Researcher: The target is a carrier domain-containing protein from Actinomycetes: MTTTTPLVEQLRALPRPERRSRVEELARTEFRTALLMSEDEDVPLDQNYFDLGLTSLRVTEIKQRLEAQLGCAIDTAVLFAVPTLGRLVEYLQNEILPKLTGEATAAQPKAASTVPAGRKALVTDLLNDLYKD

The starting nanobody, numbered sequentially along its chain, is: QVQLVESGGGLVQAGGSLRLSCAASGITLDSARNAWYRQDPGKQRALVARILLRSGTQYDDSVKGRFTISRDNAKNTVHLQMNSLKPEDTAVYYCNAADLQELKSYWGQGTQVTVSS

The predicted pose of the binder on its target:
């Protein structure tokens, strides 16, 4: 379950391309601060951020701050399995942002679906009915 | 008290070389992230080169292939070898050490590099 925060209200008011940019900048800002980088410094998207100097504790703190601002849980595995800013931004843009703004697609929202085609269509319809008021 | 002292700046003709040095006391550079930044008048400091905490280096695109950052752990110094200097490289250069466990960043006083055409 997600909680509406002031940031989520701002995201919903933006045009769709600006929502993605806003979420990317949110993540970039958290990493610049944690890495003691300048406000305008470019955090490399593909660099392992443990090589840049983050610790597991600092990554967990970033996760918690992002969760508070977005009002929803972030999968811990995203931050530690492939520990790059680019992976996190991709996750926030493609998995979290649609949940916050109601823009989930009707089919195949992620490549991780292993449900057979017939069942997937049925399950999707049932879930949509359950979450509609 | 942590102190970083830069040296090796000066006036040099375009195409020349300089080697900047930064001597540290009160901190072990090996345990911090080390970098050189530059500052132009009226602007924020901009990254020139960085030694990553675990392994690797980063360079601003304008200096790749011309500048090399290195650290001498025995002397507790970090260096910036500046080759093929251009007038655009003229700036004050600052040594930086970032302690990401304590969330403290330390800066030297800066050393002027001036490249004449």
């Amino acid at each position: 379950m997600t909680t509406t925060t002031p940031l989520v209200e701002q995201l919903r008011a933006l045009p769709r391309p600006e929502r993605r940019s806003r979420v990317e900048e949110l993540a970039r800002t958290e990493f610049r601060t944690a890495l003691l980088m300048s406000e305008d410094e470019d955090v490399p998207l593909d660099q392992n951020y443990f090589d840049l100097g983050l610790t597991s504790l600092r990554v967990t703190e970033i996760k918690q701050r992002l969760e508070a601002q977005l009002g929803c849980a972030i999968d811990t595995a995203v931050l530690f399995a492939v520990p790059t800013l680019g992976r996190l931004v991709e996750y926030l843009q493609n998995e979290i942002l649609p949940k916050l703004t109601g823009e989930a697609t009707a089919a195949q929202p992620k490549a991780a679906s292993t449900v057979p085609a017939g069942r997937k269509a049925l399950v999707t319809d049932l879930l949509n009915d359950l979450y509609k008021d | 008290q942590v102190q970083l002292v830069e040296s090796g700046g000066g006036l040099v003709q375009a195409g020349g070389s300089l080697r900047l040095s930064c001597a540290a006391s009160g901190i072990t550079l090996d345990s911090a992230r080390n970098a050189w930044y530059r500052q132009d008048p009226g602007k924020q400091r901009a990254l020139v080169a960085r030694i990553l905490l675990r392994s690797g280096t980063q360079y601003d695109d304008s200096v790749k292939g011309r500048f090399t950052i290195s650290r001498d752990n025995a002397k507790n110094t970090v260096h910036l070898q500046m080759n093929s200097l251009k007038p655009e490289d003229t700036a004050v250069y600052y040594c930086n050490a970032a302690d990401l466990q304590e969330l403290k960043s330390y800066w030297g006083q800066g050393t002027q590099v001036t490249v004449s055409s």

Modeller: All structures and binding outcomes here are computational predictions, and none has been measured.

Researcher: The first variant combines R33F in CDR1 with L52K, L53S and R54Y in CDR2. The binder's Arg33 hydrogen-bonds to the backbone of target Leu35 and Leu52. The CDR2 residues cover target Gln47 and Phe50 through Gly53. What happens?

Modeller: Predicted affinity decreases sharply, and no reliable pose emerges. Phenylalanine cannot donate arginine's hydrogen bonds, but any of the four mutations could be responsible.

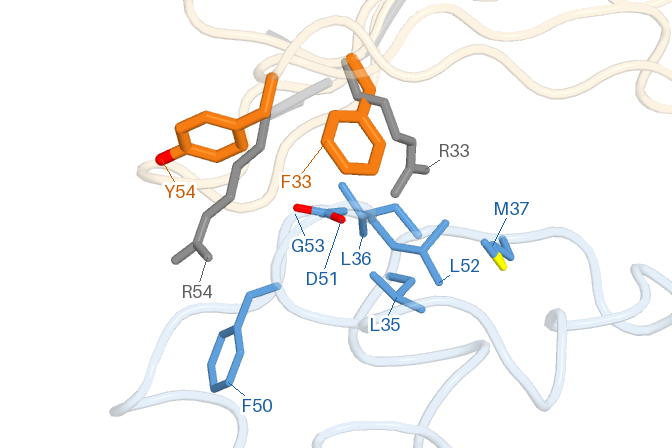
R54Y and R33F overlaid on the earlier pose near target Leu35, Asp51 and Leu52, with old side chains gray, new ones orange and target residues blue. Throughout, dashed lines are the polar contacts of just the one model drawn; only those that persist from model to model count as bonds in the text.

Researcher: What about R50N, L53N, R54I and K104L? Arg50 forms a salt bridge with target Glu41. Binder residues 53 and 54 contact target Phe50, Asp51 and Gly53, while Lys104 grazes target Leu36.

Modeller: The modelled interaction gets weaker. Asn50 finds no stable partner, and the backbone hydrogen bond to target Asp51 shifts from binder position 53 to 54. Arg33 also loses its bond to target Leu52. The missing salt bridge plausibly contributes.

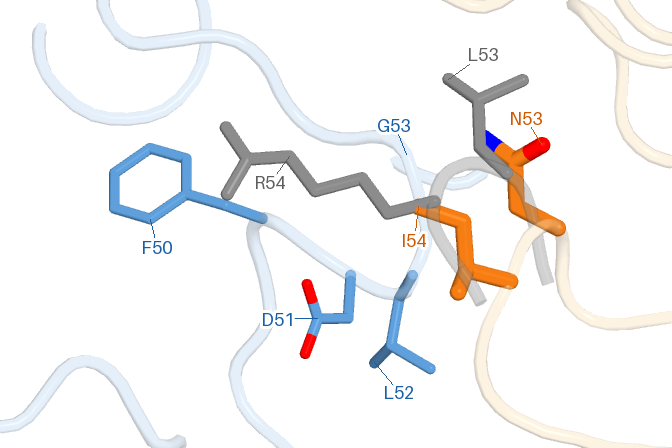
L53N and R54I beside target Phe50, Asp51 and Gly53.

Researcher: And D99F with L100S, in CDR3? Asp99 only brushes target Leu36, whereas Leu100 rests against target Leu35, Leu36 and Gly53.

Modeller: The pair is predicted to diminish binding. Phe99 stays peripheral, and Ser100 keeps only the Gly53 contact. Serine is probably too small and polar to cover the target's leucines.

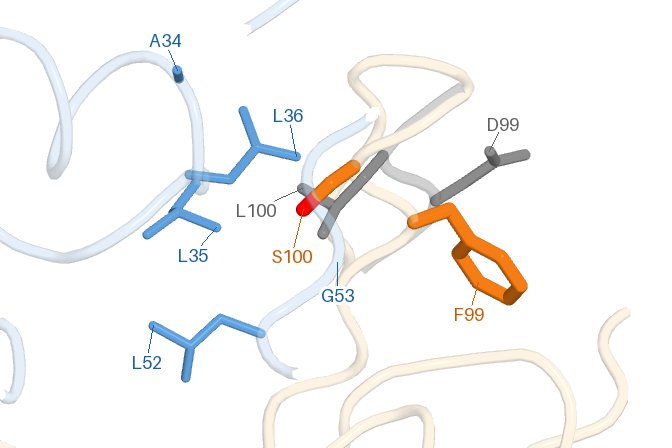
L100S and D99F near target Leu35, Leu36 and Gly53.

Researcher: Next come R33Y, R54K, S55R and L100A. These replace Arg33 with its backbone bonds, Leu100 with its leucine packing, and Arg54 and Ser55 beside target Asp51.

Modeller: This variant is far less likely to bind, by the model, and its placement is uncertain. Removing Arg33 while shrinking Leu100 may strip two supports from around target Leu35.

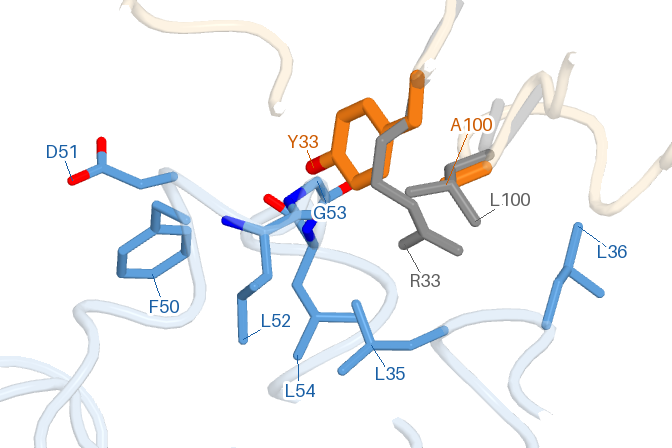
R33Y and L100A superimposed on the earlier pose, near target Leu35, Leu36 and Leu52.

Researcher: How do L103I and S105F fare? Leu103 lies against target Arg58, and Ser105 against target Leu36.

Modeller: They are predicted to be severely damaging. Without a dependable pose, the contacts cannot explain why.

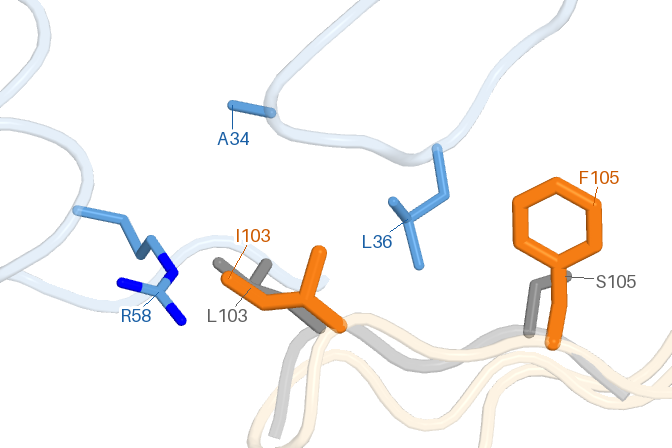
L103I and S105F with target Leu36 and Arg58.

Researcher: Suppose R33I is paired with Q58Y. Arg33 bonds to the target backbone, and the binder's Gln58 lightly touches target Pro44 and Leu52.

Modeller: The modelled interaction gets much weaker, with no settled binding mode. Every Arg33 replacement so far accompanies a large drop, suggesting its hydrogen bonds matter, though it never changes alone.

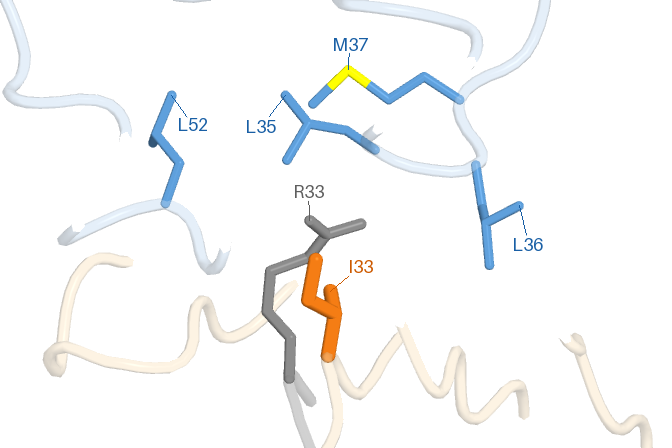
R33I near target Leu35, Leu36 and Leu52.

Researcher: What of R50Y and Q58H? They alter the salt bridge to target Glu41 and that light contact with target Pro44 and Leu52.

Modeller: Predicted affinity decreases, and the docking is unreliable. Tyrosine has no positive charge to offer Glu41, which may be part of the cost.

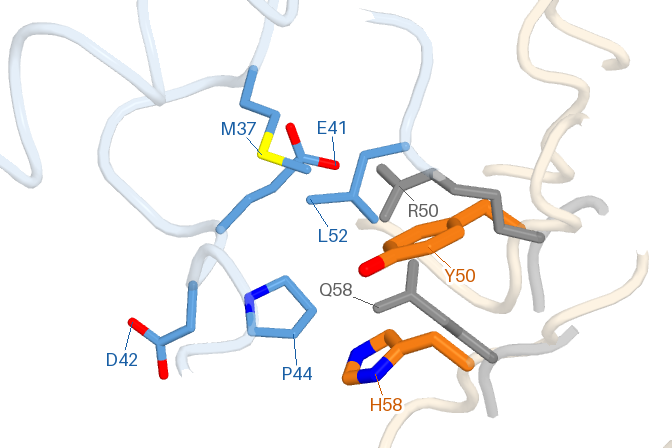
R50Y and Q58H near target Glu41, Pro44 and Leu52.

Researcher: Now L52F and L53I. The binder's Leu52 sits against target Gln47, Asp51 and Leu52. Its Leu53 touches target Gly53 and bonds backbone to backbone with target Asp51.

Modeller: These are predicted to boost binding, and the variant becomes the current lead. Phe52 packs against target Pro44 and Leu52, a nonpolar surface that likely suits a broad ring. Ile53 keeps the Gly53 contact, while Arg54 takes over the backbone bond. Arg33 trades its bond to target Leu52 for one to Leu36, and Arg50 gains contact with target Met37.

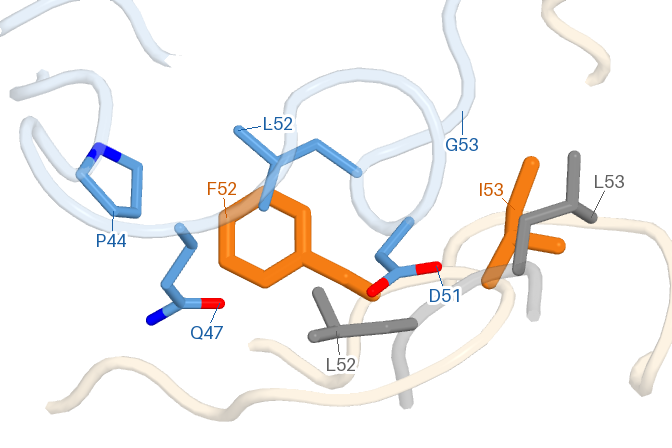
L52F and L53I with target Pro44, Leu52 and Gly53.

Researcher: On that lead, what do I53G and L103R do? Ile53 touches target Gly53, and Leu103 contacts target Leu36 and Arg58.

Modeller: Binding is less likely, by the model. Arg103 gains a salt bridge to target Glu61 but sits near the like charge of target Arg58. The binder's new glycine makes little contact and may loosen CDR2, where Arg54 loses its hold on target Asp51.

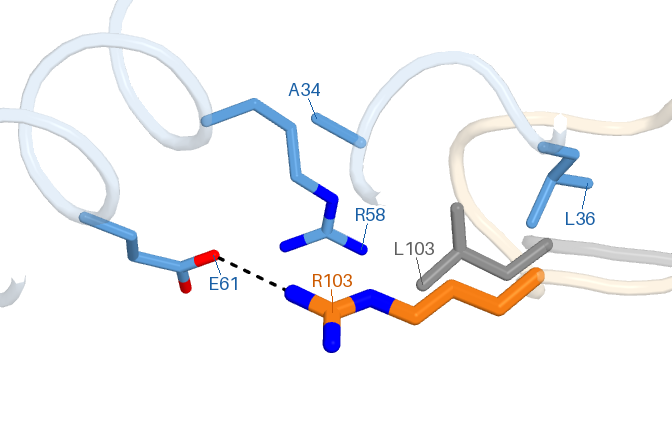
L103R near target Arg58 and Glu61.

Researcher: And F52A with S105R? Phe52 covers target Pro44 and Leu52, while Ser105 now just skims target Leu36.

Modeller: Predicted affinity decreases steeply. Arg105 gains a hydrogen bond to Leu36's backbone, but Ala52 hardly reaches the target. Arg33, Arg54 and Gln101 each lose a bond to the target backbone, so removing the ring may unsettle the wider interface.

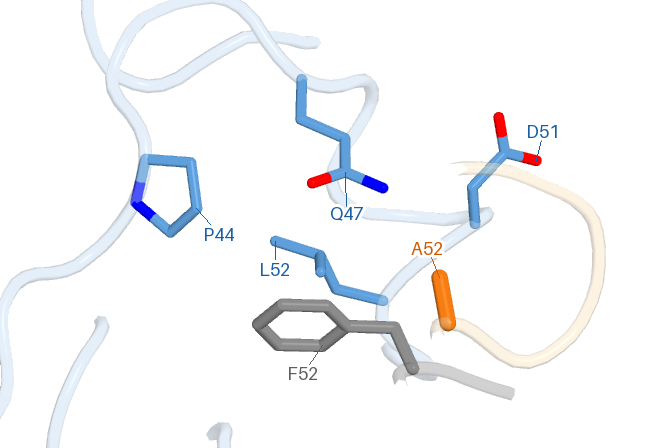
F52A beside target Pro44, Gln47 and Leu52.

Researcher: Consider I53K, Q58I, L103Y and S105F. In the lead, the binder's Gln58 bonds to target Asp42's backbone and touches Pro44. Ile53 meets target Gly53, Leu103 meets target Leu36 and Arg58, and Ser105 borders Leu36.

Modeller: The combination is predicted to be very damaging and yields no trustworthy pose. Both variants with Phe105 behave this way, hinting that a ring fits poorly there, but neither isolates it.

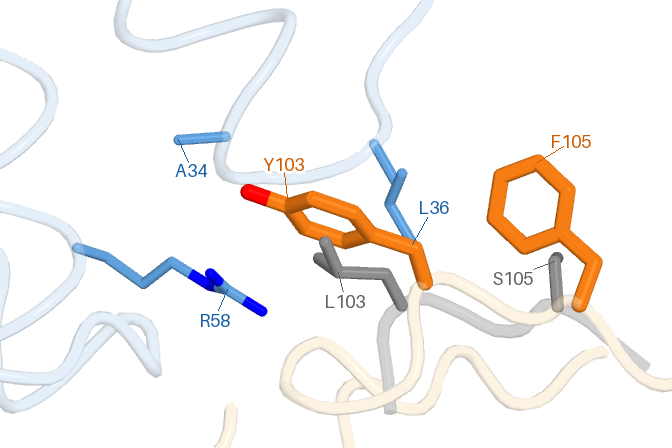
L103Y and S105F near target Leu36 and Arg58.

Researcher: What about Q58F and K104E? Gln58 has that bond to target Asp42, and Lys104 is at the edge of target Leu36.

Modeller: The modelled interaction gets far weaker. Phe58 makes no lasting contact, and the binder's Tyr37 loses packing against target Glu41. Glutamine's amide is probably missed, although the charge reversal at 104 could also hurt near an acidic target patch.

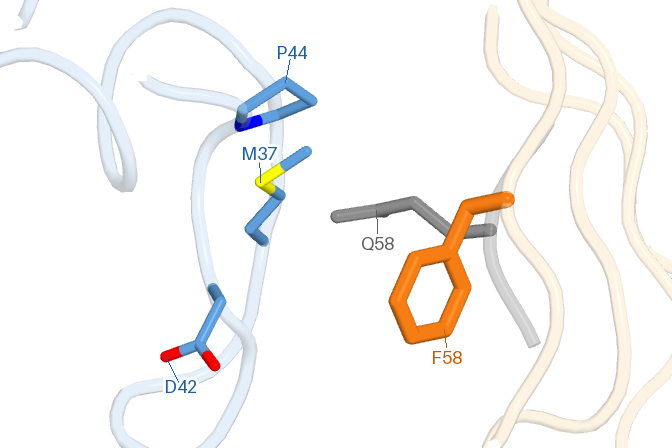
Q58F with target Met37, Asp42 and Pro44.

Researcher: Then S55M and Q101Y? Ser55 grazes target Gln47 and Asp51, and Gln101 hydrogen-bonds through its backbone to target Arg58.

Modeller: They are predicted to be tolerated, with essentially no change, so the current lead stays. Met55 gains packing against target Asp51, while the binder's Gln58 loses it against target Pro44. Tyr101 keeps the bond, which needs no particular side chain.

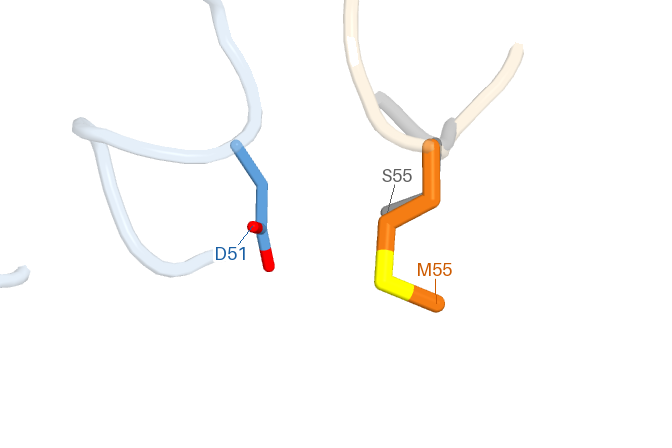
S55M beside target Asp51.

Researcher: How about G56F and Q101E? Gly56 scarcely contacts target Gln47, and Gln101 has that backbone bond to target Arg58.

Modeller: Predicted affinity increases, making this the current lead. Phe56 lies against target Pro44 and Gln47, probably covering surface that glycine leaves open. Glu101 retains the backbone bond. Its charge may complement Arg58, but no salt bridge appears.

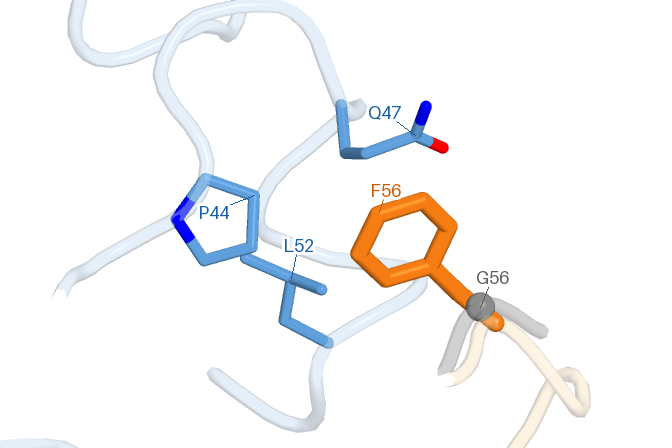
G56F near target Pro44 and Gln47.

Researcher: What follows from R54I and S105T? Arg54 packs against target Asp51 and shares a backbone bond with it, while Ser105 brushes target Leu36.

Modeller: They are predicted to diminish binding. Thr105 gains contact with Leu36, but the backbone bond at 54 disappears and Phe52 slips off target Pro44. Ile54 makes that bond in an earlier variant, so the loss may depend on the surrounding loop.

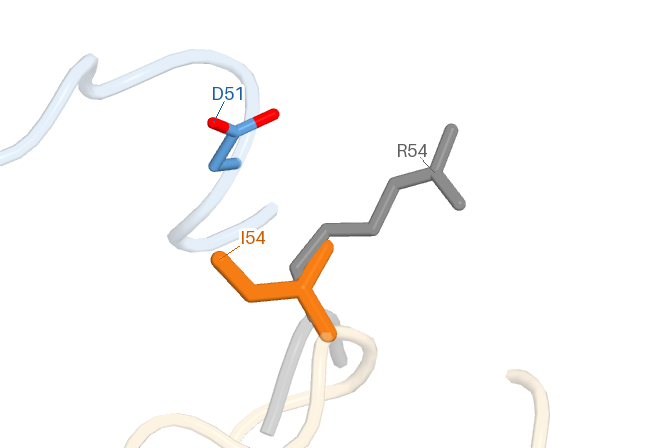
R54I beside target Asp51.

Researcher: And I53F with L100V? Ile53 now only skims target Asp51 and Gly53. Leu100 still spans target Leu35, Leu36 and Gly53.

Modeller: This variant is less likely to bind, by the model. Phe53 packs against target Gly53, but Arg54 loses its backbone bond and Val100 no longer reaches target Leu36. As with serine and alanine, a shorter side chain at 100 seems to cover too little.

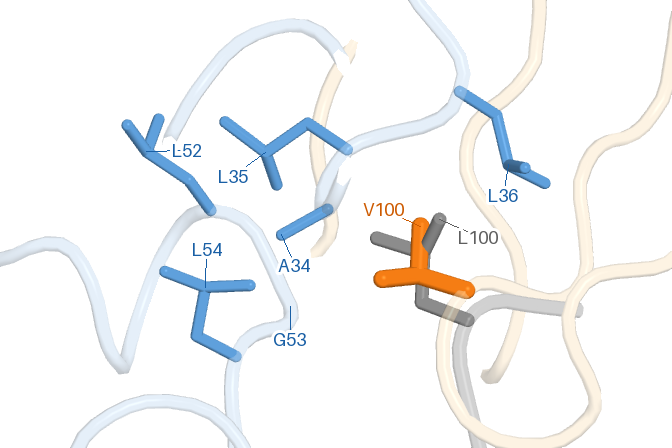
L100V near target Leu35, Leu36 and Gly53.

Researcher: What about R54N, L100Y, K104R and S105Q? Arg54 contacts target Asp51, Leu100 covers target Leu35, Leu36 and Gly53, and Lys104 and Ser105 fringe target Leu36.

Modeller: The set is predicted to be advantageous and becomes the current lead. Asn54 keeps the Asp51 contacts and adds a hydrogen bond to target Gln47. Tyr100 extends the packing to target Leu52 and bonds to Leu35's backbone. Gln105 packs against target Leu36 and bonds to its backbone, while Arg104 stays peripheral. The added hydrogen bonds and coverage probably help, though no single mutation can take the credit.

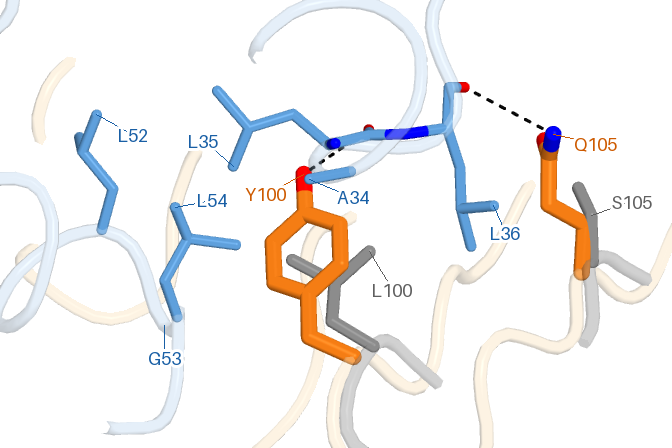
L100Y and S105Q with target Leu35, Leu36 and Leu52.

Researcher: Which design is best overall?

Modeller: That last variant, carrying L52F, L53I, R54N, G56F, L100Y, Q101E, K104R and S105Q. Its interface is confidently modelled, and its predicted binding is far stronger than the starting design's. Its sequence is: QVQLVESGGGLVQAGGSLRLSCAASGITLDSARNAWYRQDPGKQRALVARIFINSFTQYDDSVKGRFTISRDNAKNTVHLQMNSLKPEDTAVYYCNAADYEELRQYWGQGTQVTVSS

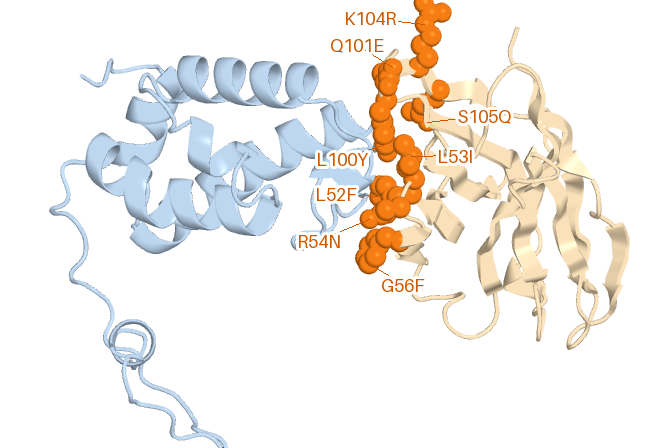
The final complex, with the target pale blue, the binder pale orange and side chains that differ from the start as orange spheres.

Researcher: So what does this target want from a binder?

Modeller: The predictions favor large nonpolar surfaces alongside hydrogen-bond donors for the target's exposed backbone. Binder Arg33, Tyr100 and Gln105 bond to the backbone at target Leu35 and Leu36, with Tyr100 also covering both leucines. Aromatic rings at binder positions 52 and 56 suit the surface around target Pro44, and Ile53 rests on target Leu52.

The target's polar patches favor matching partners: binder Arg50 and Tyr37 for Glu41, Gln58 for the Asp42 backbone, and Asn54 for Gln47 and Asp51. By target Arg58, binder position 101 accepts varied side chains, while 103 is best left as leucine.

The predictions argue against replacing the binder's Arg33, Arg50 or Gln58, shrinking positions 52 or 100, or putting phenylalanine at 105. Since every variant changes several residues together, each of these preferences remains an inference.